Scientist: The target is a DUF4242 domain-containing protein from Ignavibacteria.

Target sequence: MFISVKHDISNPQEFWSIAEKAIPNLPAGVKLHSSFPTSDMGTAFCLWEVESLDGFKDYLESATGHVSKNNYYVIDEKVAIGLPK

Starting minibinder: SKKERELLIEAMIIALKVIAEKYGLDFDEKKLRKEFREMFEKFSAAQMPYFAAIRFLDEQGVNSDSVFKEAVALIQQKREELRQ

The predicted pose of the binder on its target:
């Protein structure tokens, strides 16, 4: 399933330090397809492909929840444009 | 490309040297060049301005969002200057 995540980032340096370590070591069944940080670094929009929403939320909140407020949006794959193949 | 990777490494080195001079930080060019080349094995070129700045500041013990933002902006500026 595809999940869009909006990160409202409170601590950009710490958030991206976590991302540097996490991206090469993502859990099995978790893929990061796109990351769109805003120019002020206050927000990032990311597209994820995951096997379980609840498992993914647990992972991402554990990793980033202290430096980011994350909002999760399940993508309607039938009507989405531009999803990775 | 290999050429674009080396151009980006140069931009990161030039920018982070300016940041180091401005804030009185240590700057080990040989160490940083080695680290940045190794990081390209794990990260795309698009990610490198953020992660190079992170690696440099974390190694210095600098925890400042304003310095991080300044470092990223300067890397991008130098990257554009070298592309012209």
């Amino acid at each position: 399933m595809f999940i869009s995540v909006k990160h409202d980032i409170s601590n950009p340096q710490e958030f991206w330090s976590i991302a540097e370590k996490a991206i090469p070591n993502l859990p099995a069944g978790v893929k990061l397809h796109s990351s769109f940080p805003t120019s002020d670094m206050g927000t990032a929009f990311c597209l994820w492909e995951v096997e379980s929403l609840d498992g993914f939320k647990d992972y991402l909140e554990s990793a980033t929840g202290h430096v980011s407020k994350n909002n999760y949006y399940v993508i309607d794959e039938k009507v989405a444009i531009g999803l990775p193949k | 490309s290999k050429k674009e990777r080396e151009l980006l490494i140069e931009a990161m080195i030039i920018a982070l040297k300016v940041i180091a001079e401005k804030y009185g930080l240590d700057f080990d060019e040989k160490k940083l060049r080695k680290e940045f080349r190794e990081m390209f094995e794990k990260f795309s070129a698009a990610q490198m301005p953020y992660f190079a700045a992170i690696r440099f500041l974390d190694e210095q013990g600098v925890n400042s969002d304003s310095v991080f933002k300044e470092a990223v902006a300067l890397i991008q500026q130098k990257r554009e200057e070298l592309r012209q």

All structures and binding outcomes here are computed predictions, not measurements.

What does V72G do to the binder?

Colleague: It ranks far lower than the starting design, which remains our template, the best design so far. Val72, in binder helix 4, rests against the target's Met41. Glycine removes that side chain and may loosen the helix, and the candidate has no reliable predicted placement on the target.

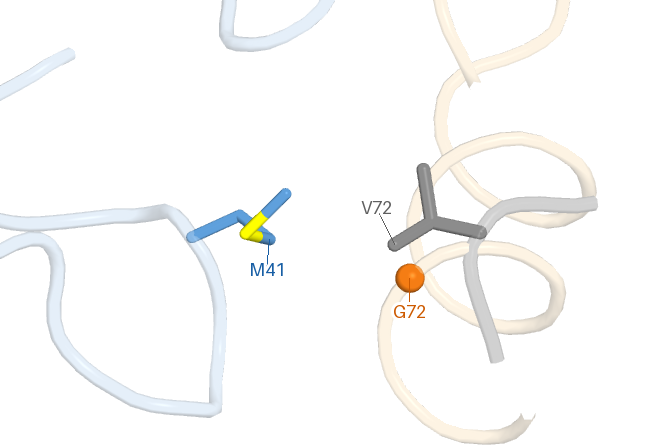
V72G beside target Met41, with the old side chain in gray, the new residue in orange and the target in blue. These views use one predicted model apiece and draw its polar contacts as dashes; the text goes by what most predictions agree on, which may be fewer bonds.

Scientist: What about Q47V with L57M?

Colleague: The pair is computed to be strongly unfavorable. In binder helix 3, Gln47 only grazes target Ile23, and Leu57 only grazes target Gln13. The mutated complex is too uncertain to inspect, and such light contacts don't explain the loss.

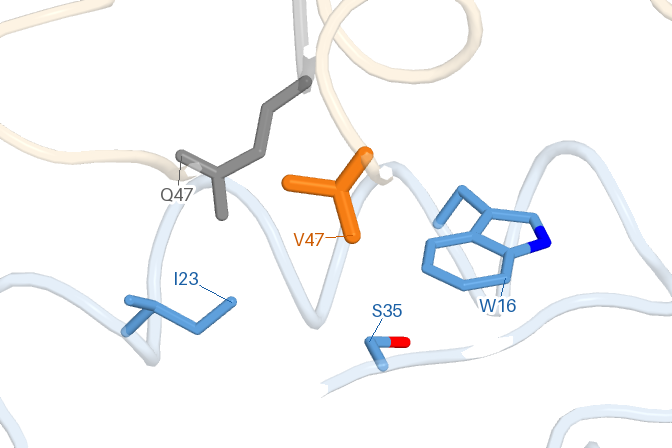
Q47V with target Trp16, Ile23 and Ser35.

Scientist: How does F68V fare?

Colleague: It is predicted to destabilize the complex greatly. Phe68, in binder helix 4, lies against the target's Pro12, Gln13, Trp16 and Met41. No dependable arrangement emerges with valine, which is probably too short to cover this largely nonpolar patch as the ring does.

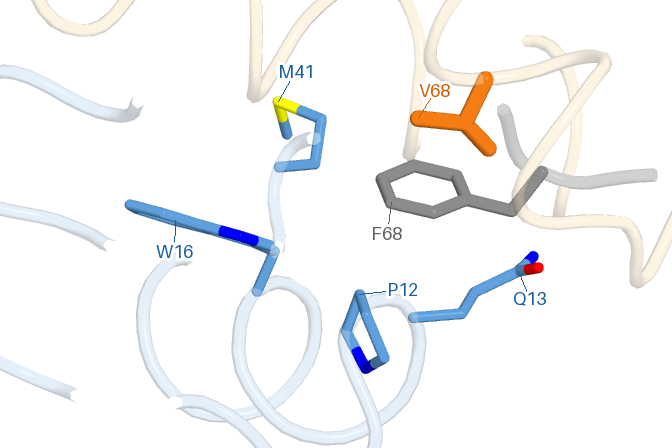
F68V with target Pro12, Gln13, Trp16 and Met41.

Scientist: And S64N together with D65N?

Colleague: This candidate ranks higher and becomes the template. Binder loop residue 64 keeps its backbone hydrogen bond to target Gln13. In helix 4, Asn65 still touches target Pro12 and bonds to the backbone of Gln13, but it also hydrogen-bonds to target Asn11, which aspartate merely leaned on. An amide can donate hydrogen bonds as well as accept them, which may help, though neither mutation is tested alone.

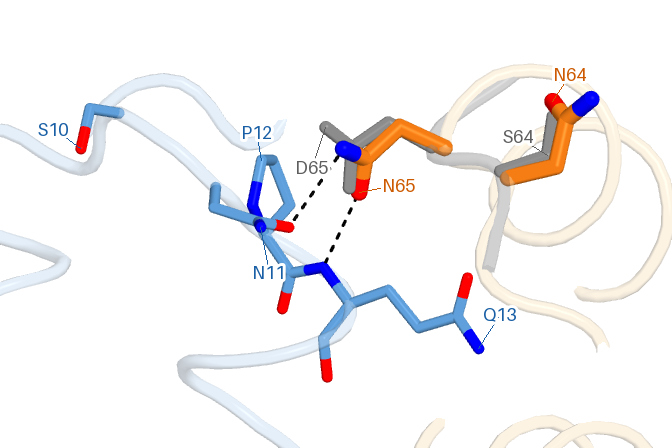
S64N and D65N with target Ser10, Asn11, Pro12 and Gln13.

Scientist: What happens with L57F?

Colleague: It is computed to be unfavorable, so leucine stays. Either side chain at this helix 3 position only brushes target Gln13. The ring adds bulk without a new interaction, but the contacts give no clear cause for the drop.

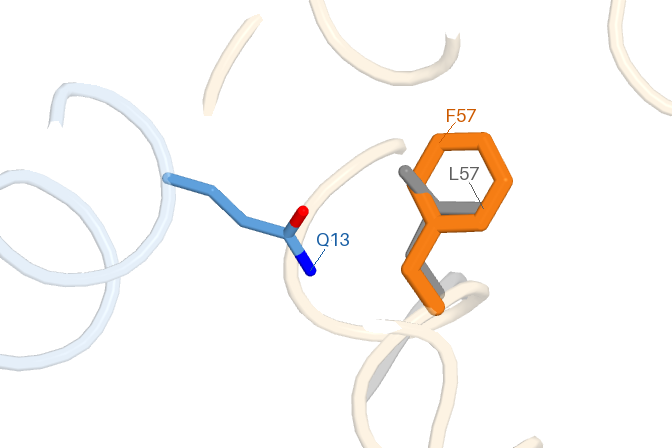
L57F beside target Gln13.

Scientist: Suppose N64Y is combined with F68V?

Colleague: That ranks far below the template. Binder Asn64 bonds through the backbone to target Gln13, and Phe68 covers the patch around target Trp16, but the candidate cannot be placed with confidence. F68V alone was very costly in the earlier template, so it could account for this without any harm from tyrosine.

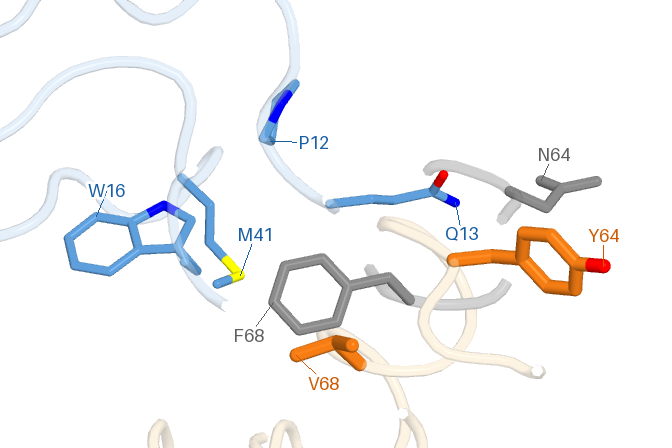
N64Y and F68V with target Pro12, Gln13, Trp16 and Met41.

Scientist: What do F43H and F68M do together?

Colleague: They are predicted to destabilize the complex markedly. The binder's loop residue Phe43 lies on target Glu20, Ile23 and Pro24; histidine adds hydrogen bonds to Glu20 but loses Ile23. Binder Met68 keeps the old ring's partners except target Trp16. Elsewhere, binder Met39 gains contact with Glu20, while binder Asn65 loses its bond to target Asn11. The new contacts apparently cannot make up for those lost, though the blame can't be divided between the mutations.

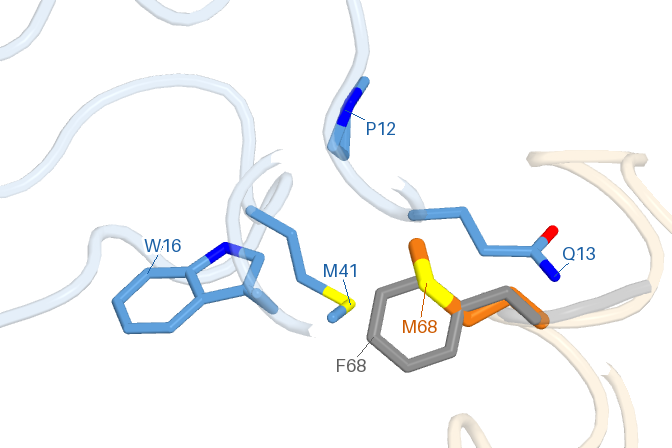
F68M with target Pro12, Gln13, Trp16 and Met41.

Scientist: How about K69V?

Colleague: It is computed to be highly unfavorable. Lys69, in binder helix 4, lies against target Met41, and valine yields no trustworthy complex. Lysine's long hydrocarbon stem can serve as a packing surface, and a short, branched valine may lack that reach and suit the helix less well.

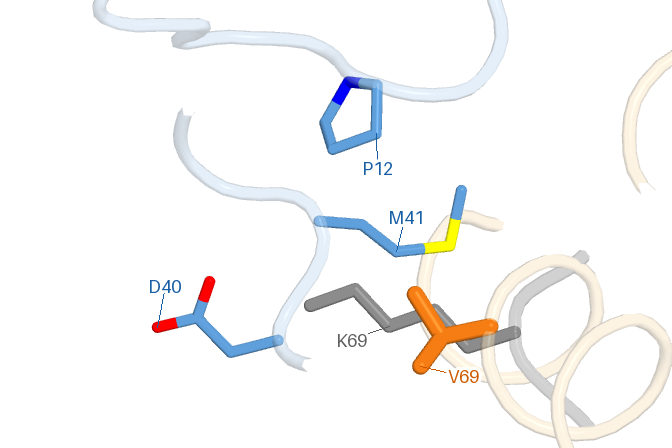
K69V with target Pro12, Asp40 and Met41.

Scientist: And N63T with N64D?

Colleague: The candidate ranks much lower. In the template's loop, Asn63 skims target Asn11 and Gln13, and Asn64 makes the backbone bond to Gln13. The mutations might disturb the loop's shape or bring an unwelcome charge, but the new structure is too uncertain to tell.

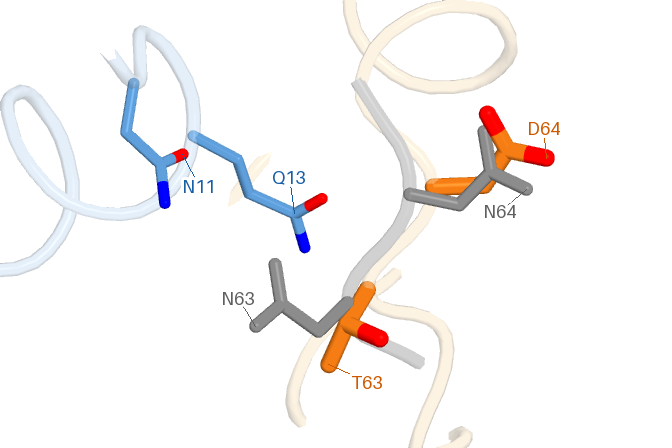
N63T and N64D with target Asn11 and Gln13.

Scientist: What comes of N64S plus F68I?

Colleague: They are predicted to destabilize the complex severely, leaving no well-defined binding mode. Serine at binder position 64 made the same backbone bond to target Gln13 in the starting design. Suspicion therefore falls more on isoleucine, which lacks Phe68's broad face against target Trp16 and its neighbors, although this pairing doesn't prove it.

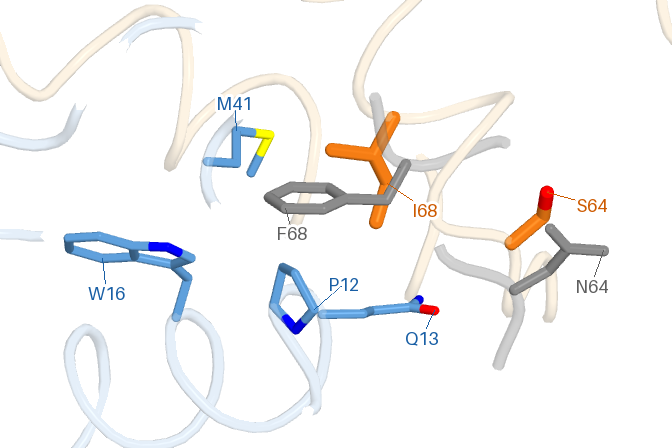
N64S and F68I with target Pro12, Gln13, Trp16 and Met41.

Scientist: How does V18E with F51V compare?

Colleague: It ranks far lower. Phe51, in binder helix 3, spans target Trp16, Ala19, Glu20 and Ile23, whereas valine reaches only Trp16 and Glu20. Binder Ile54 picks up Glu20, and binder Asn65 loses target Pro12. The reduced nonpolar coverage is a plausible cause. Position 18, in binder helix 1, has no persistent target contact with either residue, but a charge there could affect the binder's own fold.

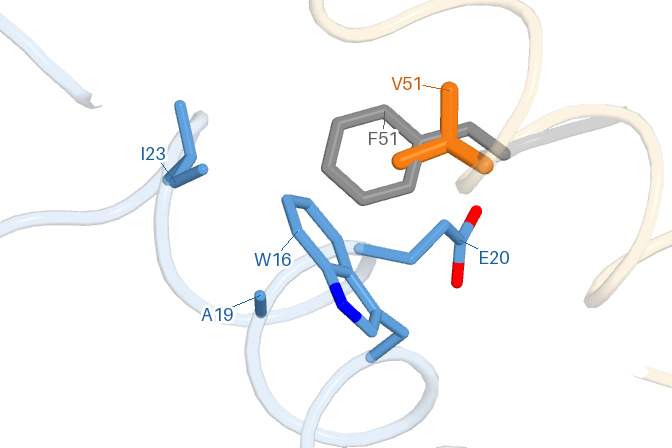
F51V with target Trp16, Ala19, Glu20 and Ile23.

Scientist: What does L57Y do?

Colleague: It is computed to be very unfavorable. Tyrosine, like leucine, hardly meets target Gln13. Meanwhile binder Lys42 loses contact with target Pro24, and binder Asp58 loses its hydrogen bond to target Ser17. Taken with L57F, this suggests that an aromatic ring here disturbs how the binder sits.

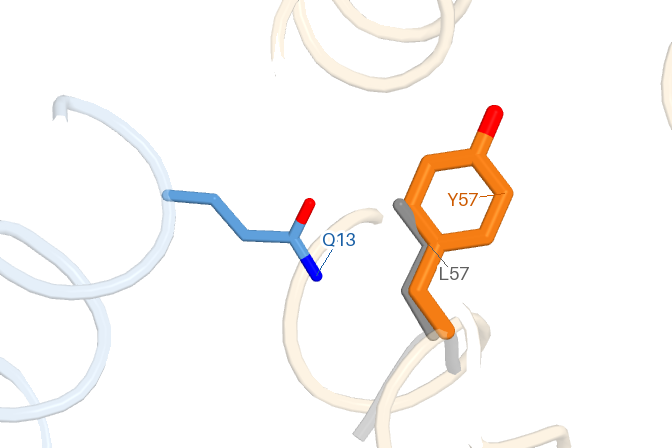
L57Y beside target Gln13.

Scientist: And N65H?

Colleague: Histidine is predicted to destabilize the complex sharply, with no credible docked structure. Binder Asn65 fits against target Pro12 while hydrogen-bonding to Asn11 and the backbone of Gln13. A bulkier ring probably cannot reproduce that geometry.

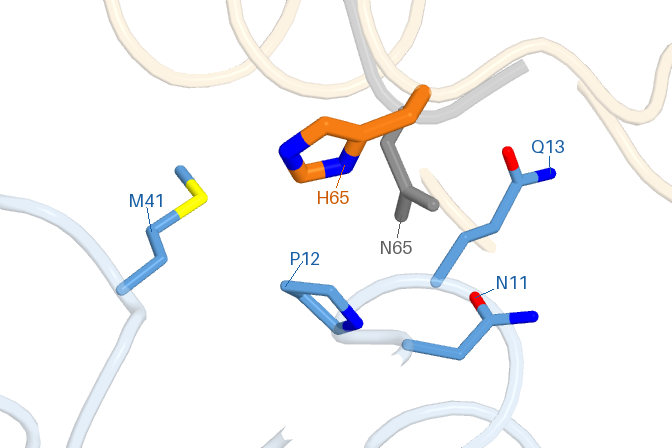
N65H with target Asn11, Pro12, Gln13 and Met41.

Scientist: What is the effect of F43M?

Colleague: It ranks lower. Methionine in this binder loop keeps contact with target Glu20 but gives up Ile23 and Pro24. Histidine also lost Ile23, so the site seems to prefer a side chain that is both broad and nonpolar.

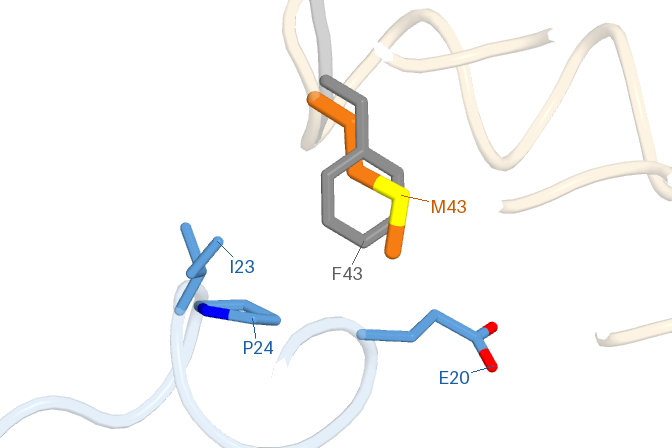
F43M with target Glu20, Ile23 and Pro24.

Scientist: What about D58N?

Colleague: It is predicted to stabilize the complex, and this candidate becomes the template. Asp58, in binder helix 3, hydrogen-bonds to target Ser17 but holds a negative charge near target Glu20. Asparagine keeps the Ser17 bond and also bonds to target Gln13. A neutral group of similar shape probably relieves the repulsion while still suiting these polar partners.

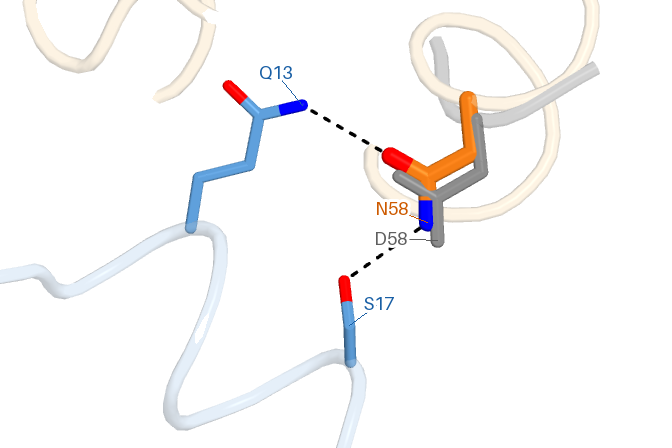
D58N with target Gln13 and Ser17.

Scientist: How do F68Q and K69W fare together?

Colleague: They are computed to be strongly unfavorable, and the binder's position becomes uncertain. In the template, both helix 4 residues touch target Met41, and Phe68 also covers Pro12, Gln13 and Trp16. Polar glutamine may suit that patch poorly and tryptophan may crowd it, but their effects aren't separated.

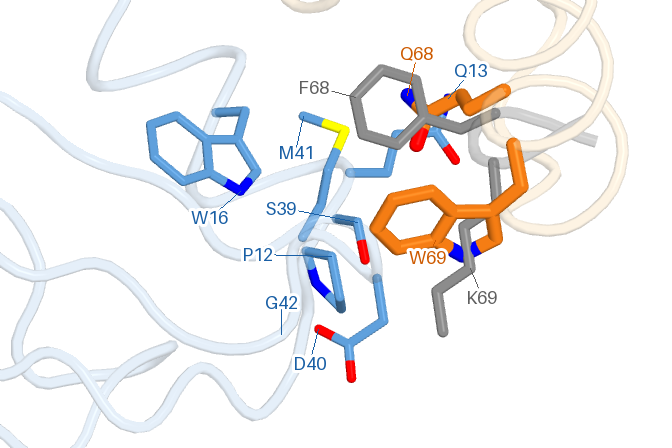
F68Q and K69W with target residues including Pro12, Gln13, Trp16, Asp40 and Met41.

Scientist: And F51I with N58D?

Colleague: That candidate ranks much lower. Binder Ile51 retains target Trp16 and Glu20 but loses Ala19 and Ile23, just as valine did. Binder Asp58 loses the bond to target Gln13 and puts a negative charge back near Glu20, and binder Asn65 slips off target Pro12. Both mutations plausibly contribute.

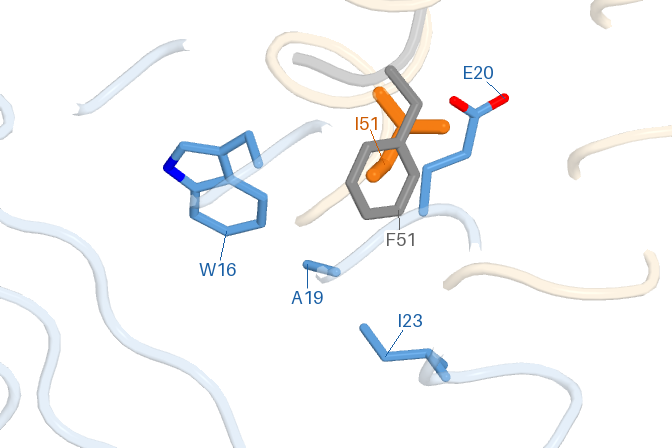
F51I with target Trp16, Ala19, Glu20 and Ile23.

Scientist: What happens with I54V and S66E?

Colleague: The pair is computed to be favorable, and both join the template. In binder helix 3, Val54 keeps target Trp16 and Ser17 but gives up Gln13. Binder Leu57 now settles against Gln13, and binder Asn65 adds packing with target Asn11, so the smaller side chain may let others move closer. Position 66, in binder helix 4, makes no lasting target contact before or after, though glutamate generally suits a helix better than serine. Either mutation could be responsible.

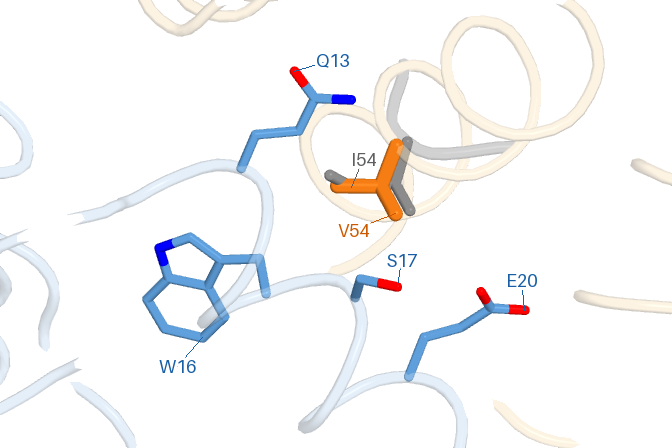
I54V with target Gln13, Trp16, Ser17 and Glu20.

Scientist: Which design is best overall?

Colleague: The one carrying I54V, D58N, S64N, D65N and S66E. It ranks far higher than the start, and its interface is predicted with confidence.

Final sequence: SKKERELLIEAMIIALKVIAEKYGLDFDEKKLRKEFREMFEKFSAAQMPYFAAVRFLNEQGVNNNEVFKEAVALIQQKREELRQ

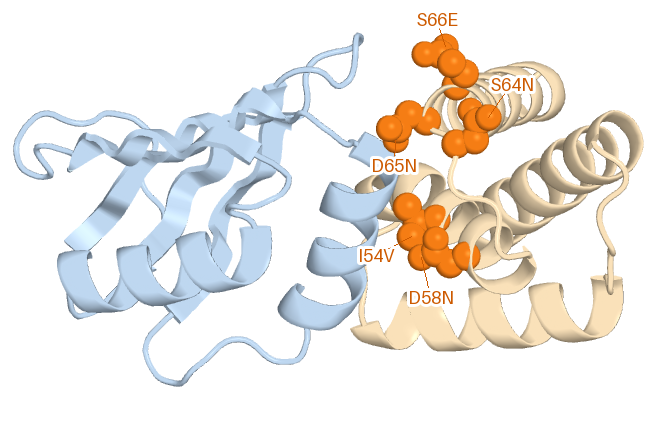
The whole final complex, with the target in pale blue, the binder in pale orange and side chains that differ from the start as orange spheres.

Scientist: So what does this target want from a binder?

Colleague: The predictions favor broad aromatic side chains over its nonpolar surface. Binder Phe68 covers target Pro12, Trp16 and Met41, Phe51 stretches from Trp16 to Ile23, and Phe43 covers Ile23 and Pro24. Binder Lys69 and Val72 supply hydrocarbon packing around target Met41. Binder Tyr50 against target Trp16, Pro37 and Met41, and the salt bridge from binder Arg55 to target Glu20, are also part of the modelled interface, though no candidate tests them.

For the target's polar Asn11, Gln13 and Ser17, the predictions favor small neutral amides at binder positions 58 and 65, with the clearest evidence at 58. The favored designs also keep backbone hydrogen bonds between binder loop positions 62 and 64 and target Gln13. A compact valine suits binder position 54, at least alongside Glu66.

On the binder, the predictions argue against replacing the phenylalanines at 43, 51 and 68, shortening 69 or 72, putting a ring at 57 or 65, or leaving a negative charge at 58 beside the target's Glu20.